A proline interrupts a run of mostly hydrophobic and charged side chains in the helical binding site on the Gam-like protein of Leptospira interrogans, presenting a compact, nonpolar ring to any binder. The binder examined here was a nanobody (VHH), numbered sequentially along its chain rather than by an antibody convention. All structures and binding outcomes described below came from computational prediction, and none was measured.

Target sequence: MFGNVDTVRERFALSEKQLDEISKINEKHKKEHLKWLQKISPIEIKLEGLLMEPNVDLVKIRKLLVEIGKYSAEIRINQISHRLAIEKVLTQDQKSKIKEQRPESKFPVNLFSPERIILPIQGILH

Starting nanobody sequence: QVQLVESGGGVVQTGDSLMLSCTVSGHISDILVMGWFRQTPRKQREFVAAISWSDGKAIYGNSVKGRFTVSRDNAKNMVYLRMNSLKPEDTAVYFCAVIRQYPFSIIRSSSYDYWGQGTQVTVSS

In the starting model, the binder's CDR1 lay against target L34, L37 and Q38. CDR2 surrounded the proline, target P42, and stretched from Q38 to M52, while CDR3 covered target L37, I40, S41, E44, I45 and E48. This design was the first baseline, and each step mutated the best design available at that point. All mutations refer to the binder.

The first step combined S54R in CDR2 with P103M in CDR3 and was predicted to be strongly deleterious. Binder S54 had donated or accepted a hydrogen bond at the backbone of target Q38, and binder P103 had rested on target S41. The variant could not be placed reliably on the target. Long, flexible side chains may have crowded these close contacts, although the two effects could not be separated. Both mutations were discarded.

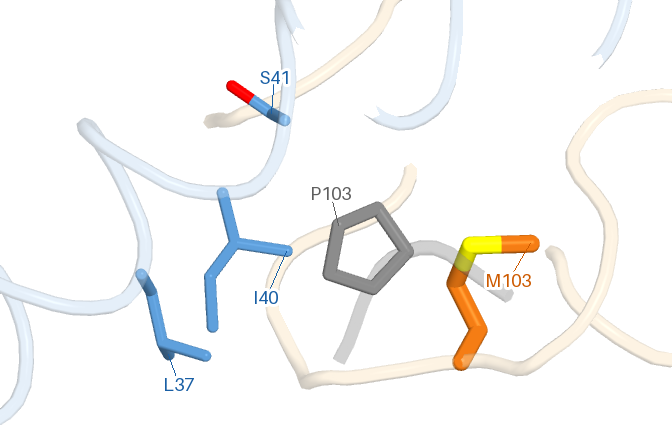
P103M near target L37, I40 and S41, with the old side chain in gray, the new one in orange and target residues in blue. Only one of the repeated predictions is pictured each time, with dashes for its possible hydrogen bonds; the description keeps to bonds found in a majority of the models.

D55N in CDR2 and F104I in CDR3 were together predicted to be neutral. Binder N55 met target P42 as the aspartate had, suggesting that this contact did not need a negative charge. Binder F104 had lain against target E44, whereas the isoleucine reached target I121 near the C terminus. Binder V33 and Y102 also picked up target I45 and I118, respectively. The rearrangement brought no net benefit, and the baseline was unchanged.

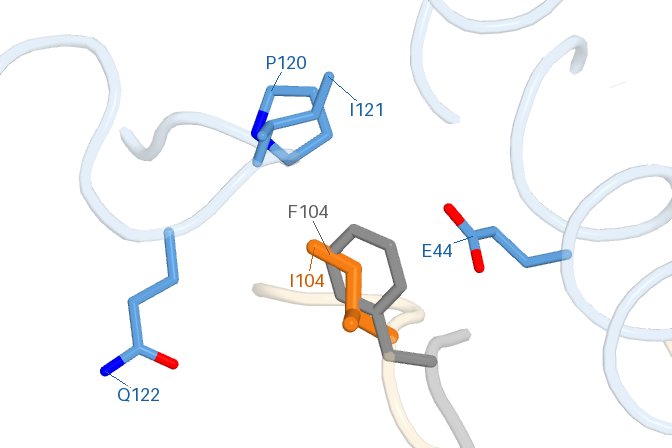
F104I with target E44, P120, I121 and Q122.

With D30S in CDR1 and I59T in CDR2, predicted binding was stronger. Binder S30 only grazed target L34, which the aspartate had contacted. Binder I59 had spanned target I45, E48, G49 and M52, while the smaller threonine kept just I45. Elsewhere, binder V33 reached target I45, and framework residue N62 formed a hydrogen bond to the backbone of target M52. Less bulk may have let the nanobody settle closer to the helix, but neither mutation was tested alone. Both entered the baseline.

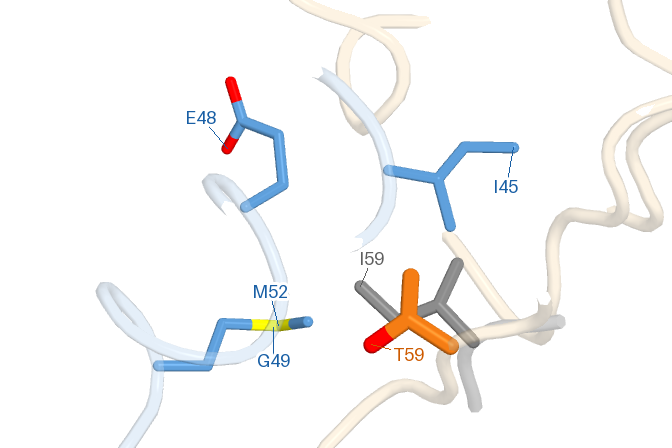
I59T with target I45, E48, G49 and M52.

The next step paired the reversion S30D with Y102S in CDR3, and the calculation neither favored nor disfavored it. The aspartate regained its contact with target L34. Binder Y102 had no persistent target contact in this baseline, nor did the serine, which may explain why losing the ring had no apparent cost. Neither mutation was kept.

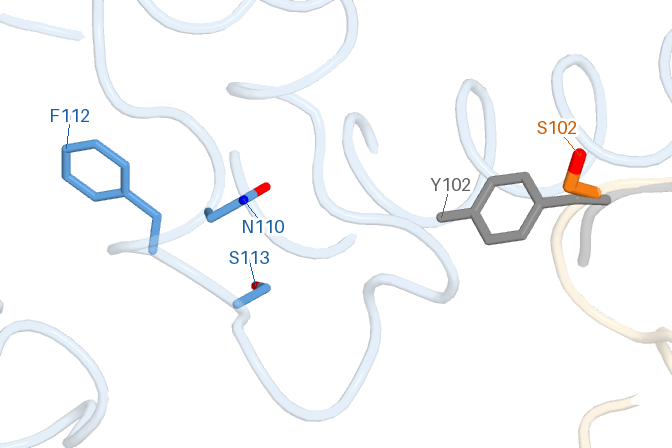
Y102S with target N110, F112 and S113.

Y102G and I106L, both in CDR3, were predicted to destabilize the complex severely. Binder I106 had been seated against target I45 and E48, and the variant had no well-defined binding mode. Glycine could have made the loop too flexible, or leucine, which branches farther from the backbone than isoleucine, could have fitted poorly. The baseline was retained.

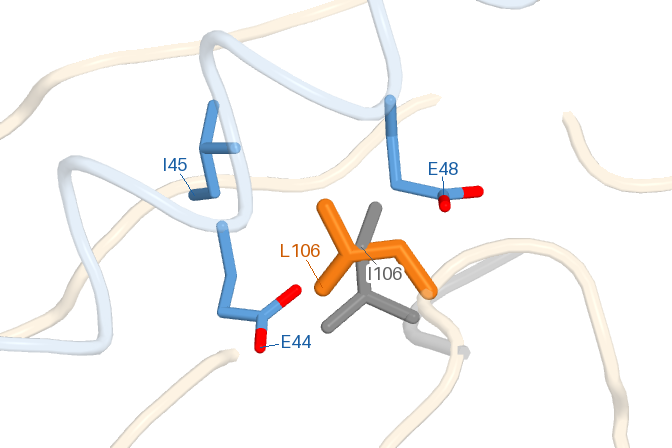
I106L with target E44, I45 and E48.

The variant carrying L32P in CDR1 and S54Y in CDR2 was predicted to bind much more weakly. Binder L32 had covered target L37 and Q38, but the proline merely brushed target S41. Binder Y54 lay on target Q38, where the serine had made only light contact with Q38 and P42 in this baseline. The nanobody shifted: its Y102 gained target I40 and a hydrogen bond to E44, while its P103 lost target L37 and S41 and its F104 lost I40. Removing the leucine's hydrophobic surface and adding a ring at position 54 plausibly unseated the loops, and the pair was dropped.

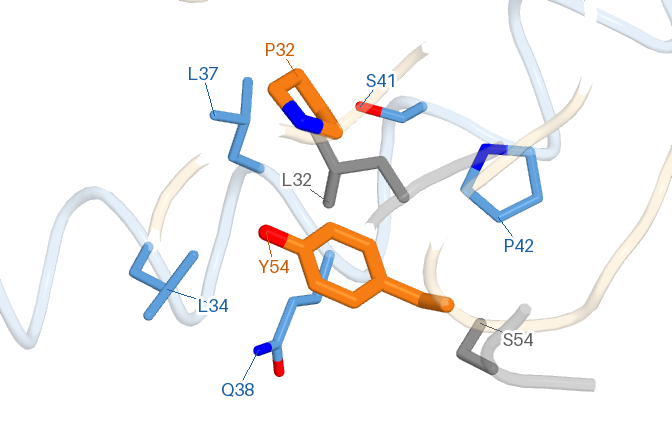
S54Y and L32P with target L34, L37, Q38, S41 and P42.

T59K in CDR2 with P103A in CDR3 was strongly disfavored by the calculation. Binder T59 had contacted target I45, and binder P103 had contacted target L37 and S41, but no dependable placement emerged for the variant. Since both a larger and a smaller replacement for P103 had now accompanied this result, the proline may have helped shape CDR3. A long, charged lysine beside target I45 was another possible cause. Neither mutation was carried forward.

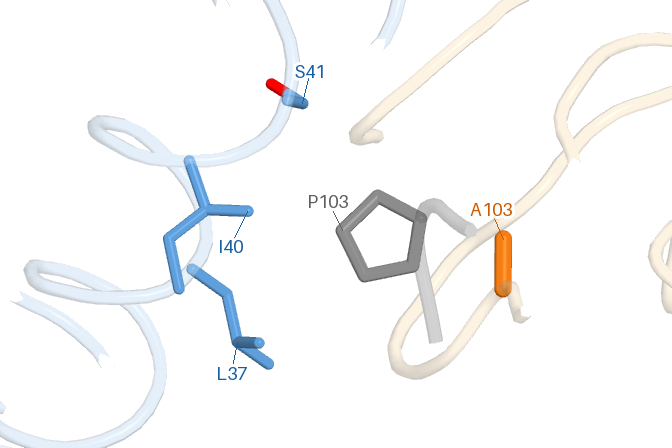
P103A with target L37, I40 and S41, with the variant superimposed on the earlier design's pose.

Two CDR2 mutations, S52A and K57I, were jointly predicted to be beneficial. Binder A52 stayed on target P42, now without a hydroxyl group. Binder K57 had touched target P42, I45 and K46, and the isoleucine kept P42 and K46. A reasonable inference is that nonpolar side chains suited the proline ring, and that removing the lysine relieved repulsion from target K46. The pair became part of the baseline.

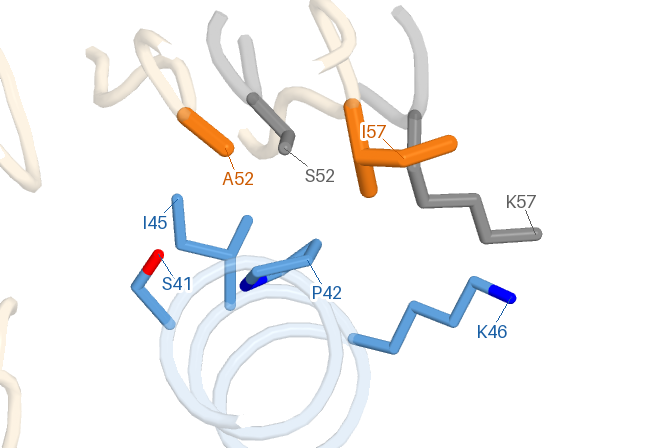
K57I and S52A with target S41, P42, I45 and K46.

S30D and M34V, both in CDR1, were predicted to stabilize the complex. Binder residue 30 made only marginal contact with target L34 as either serine or aspartate, and binder residue 34 had no lasting target contact as either methionine or valine. The contacts therefore did not explain the gain, though an effect on the nanobody's internal packing was conceivable. Both mutations were adopted, restoring the original aspartate.

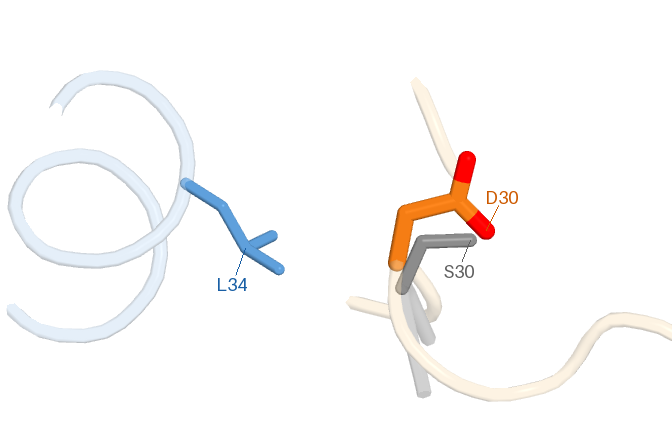
S30D with target L34.

Predicted binding was essentially unchanged by R100V and F104T in CDR3. Binder residue 100 stayed out of steady contact with the target. Binder F104 had covered target S41 and E44, whereas the threonine scarcely reached E44. Binder L32 gained target Q38 and binder P103 gained L37 and S41, while binder T59 lost target G49 and binder Y102 lost L37 and I40. These changes appeared to offset one another, and the baseline stood.

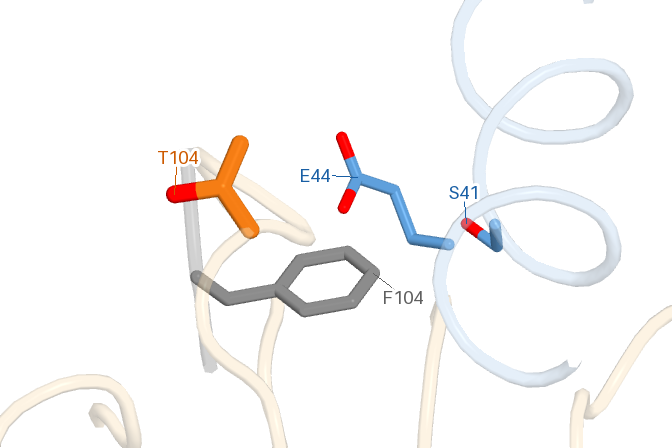
F104T with target S41 and E44.

A52I in CDR2 together with Y102K in CDR3 was predicted to be deleterious. In this baseline, binder A52 sat on target P42, and binder Y102 lay along target L37, I40 and E44, with a hydrogen bond to E44. The variant bound in another orientation in the model, with its I52 on target L34 and Q38 and its K102 against target H33 and hydrogen bonded to H82. Extra bulk beside the proline or loss of the aromatic ring could have prompted the move. The mutations were not retained.

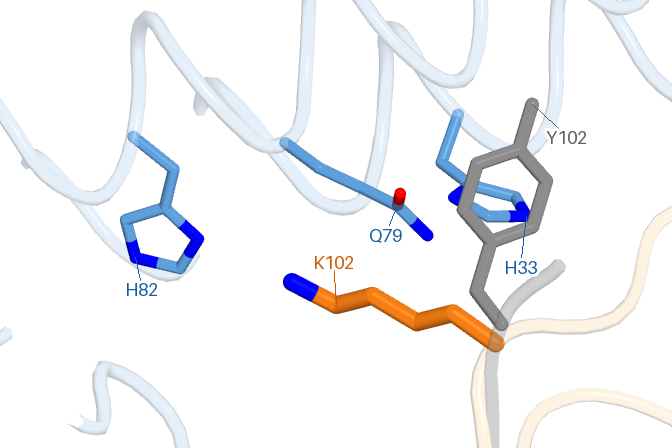
Y102K with target H33, Q79 and H82, with the previous binder superimposed on the variant's pose.

For A58V in CDR2 with I106H in CDR3, predicted binding was much weaker. Binder A58 had lightly touched target I45, and the valine made no consistent contact. Binder H106 kept the isoleucine's contacts with target I45 and E48 and added hydrogen bonding to E48, as did binder S105. However, binder I57 lost target K46, binder T59 lost G49, and binder N62 lost its bond to the M52 backbone. The new polar contacts seemingly did not compensate for the looser fit along CDR2, and the variant was set aside.

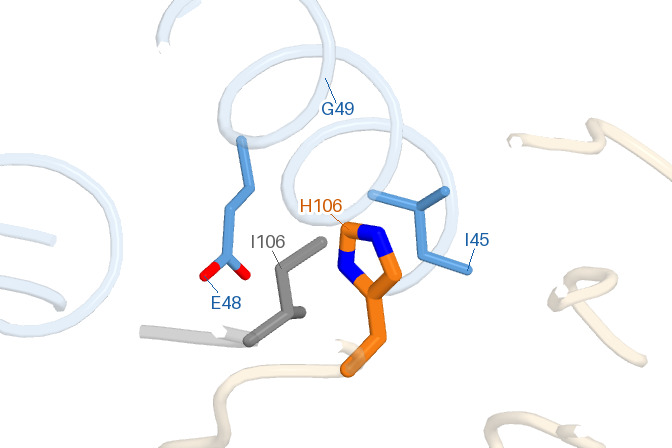
I106H with target I45, E48 and G49.

V33F in CDR1 and the reversion I57K in CDR2 were predicted to destabilize the complex markedly. Binder V33 had rested on target I45, and binder I57 on target P42 and K46. The nanobody took up a different position, with its F33 on target L34 and L37 and its K57 on target Q38. Lysine had been compatible with the original site in earlier designs, so crowding by the phenylalanine was a plausible, though unisolated, cause. The baseline was kept.

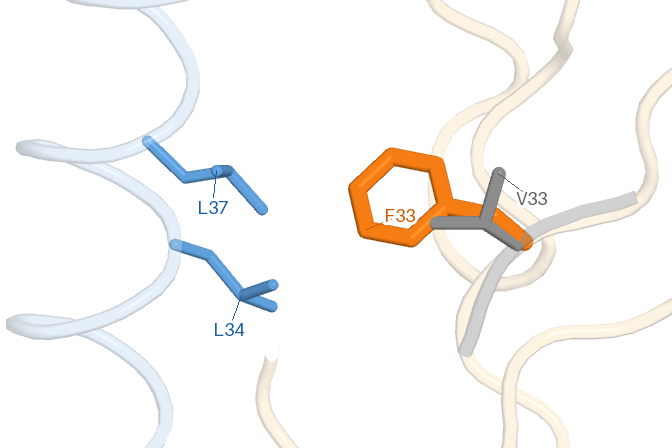
V33F with target L34 and L37, with the previous binder superimposed on the variant's pose.

The calculation heavily disfavored A52M in CDR2 combined with Y102W in CDR3. The binding mode changed again: binder residue 52 moved from target P42 to Q38, and residue 102 left target L37, I40 and E44 for H29, K30 and H33. Both enlargements of residue 52 had thus coincided with departure from the proline, consistent with limited room there, but each came with a change at 102. This pair was also discarded.

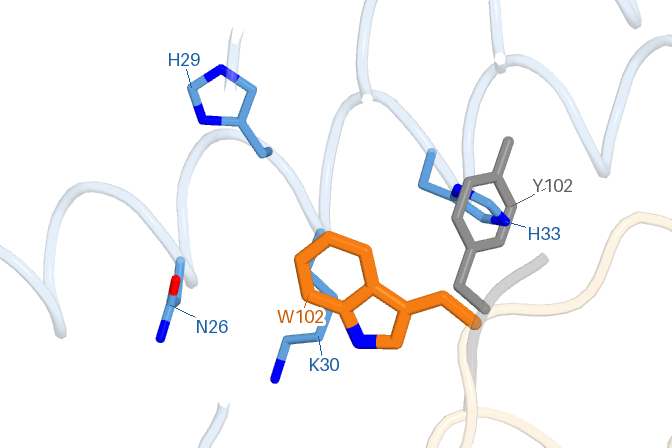
Y102W with target N26, H29, K30 and H33, with the previous binder superimposed on the variant's pose.

S54E in CDR2 with I106N in CDR3 was predicted to weaken binding greatly. Binder E54 still touched target Q38 but lacked the serine's hydrogen bond to its backbone. Binder N106 remained on target I45 and E48, while binder I107 gained target M52 and binder T59 lost G49. The missing bond and a polar amide against target I45 could both have contributed. Neither mutation was adopted.

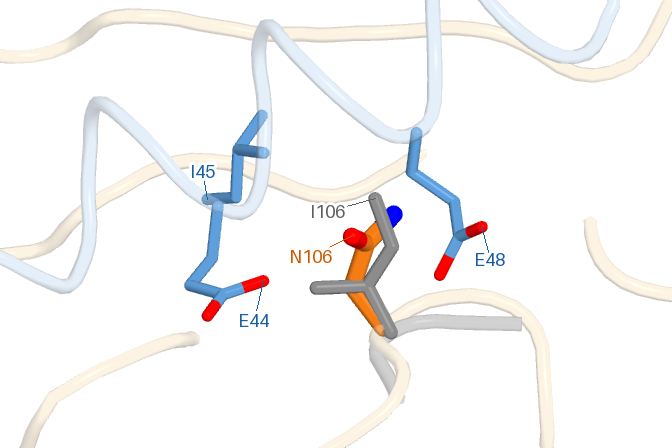
I106N with target E44, I45 and E48.

The best design overall was the baseline established by S30D and M34V. It differed from the start by M34V, S52A, K57I and I59T, had a confidently modelled interface, and was predicted to bind much more tightly.

Final nanobody sequence: QVQLVESGGGVVQTGDSLMLSCTVSGHISDILVVGWFRQTPRKQREFVAAIAWSDGIATYGNSVKGRFTVSRDNAKNMVYLRMNSLKPEDTAVYFCAVIRQYPFSIIRSSSYDYWGQGTQVTVSS

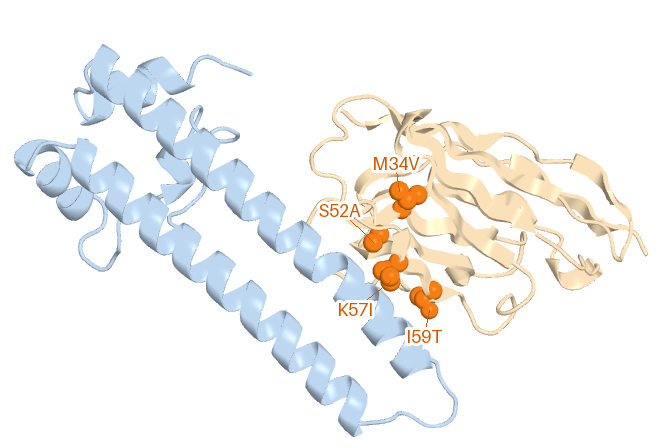
The final complex, with the target in pale blue, the binder in pale orange and side chains that differ from the start as orange spheres.

Overall, the predictions favored compact side chains fitted closely to the target helix from L37 to M52, with the caveat that mutations were always tested in pairs. Around target P42 and K46, they favored a small residue at binder position 52 and a nonpolar one at 57, together with serine at 54 to reach the Q38 backbone. Target I45 was best served by the beta-branched binder residues V33, T59 and I106; even leucine at 106 appeared only in a strongly disfavored variant. Binder L32 and Y102 covered target L37, with Y102 also bonding to E44, and framework F47 and N62 met target M52. Binder positions 30, 55, 100 and 104 tolerated the changes tried. The predictions argued against added bulk at binder positions 33, 52 and 54, replacing L32 or P103, and trading the close CDR2 fit for extra hydrogen bonds to target E48.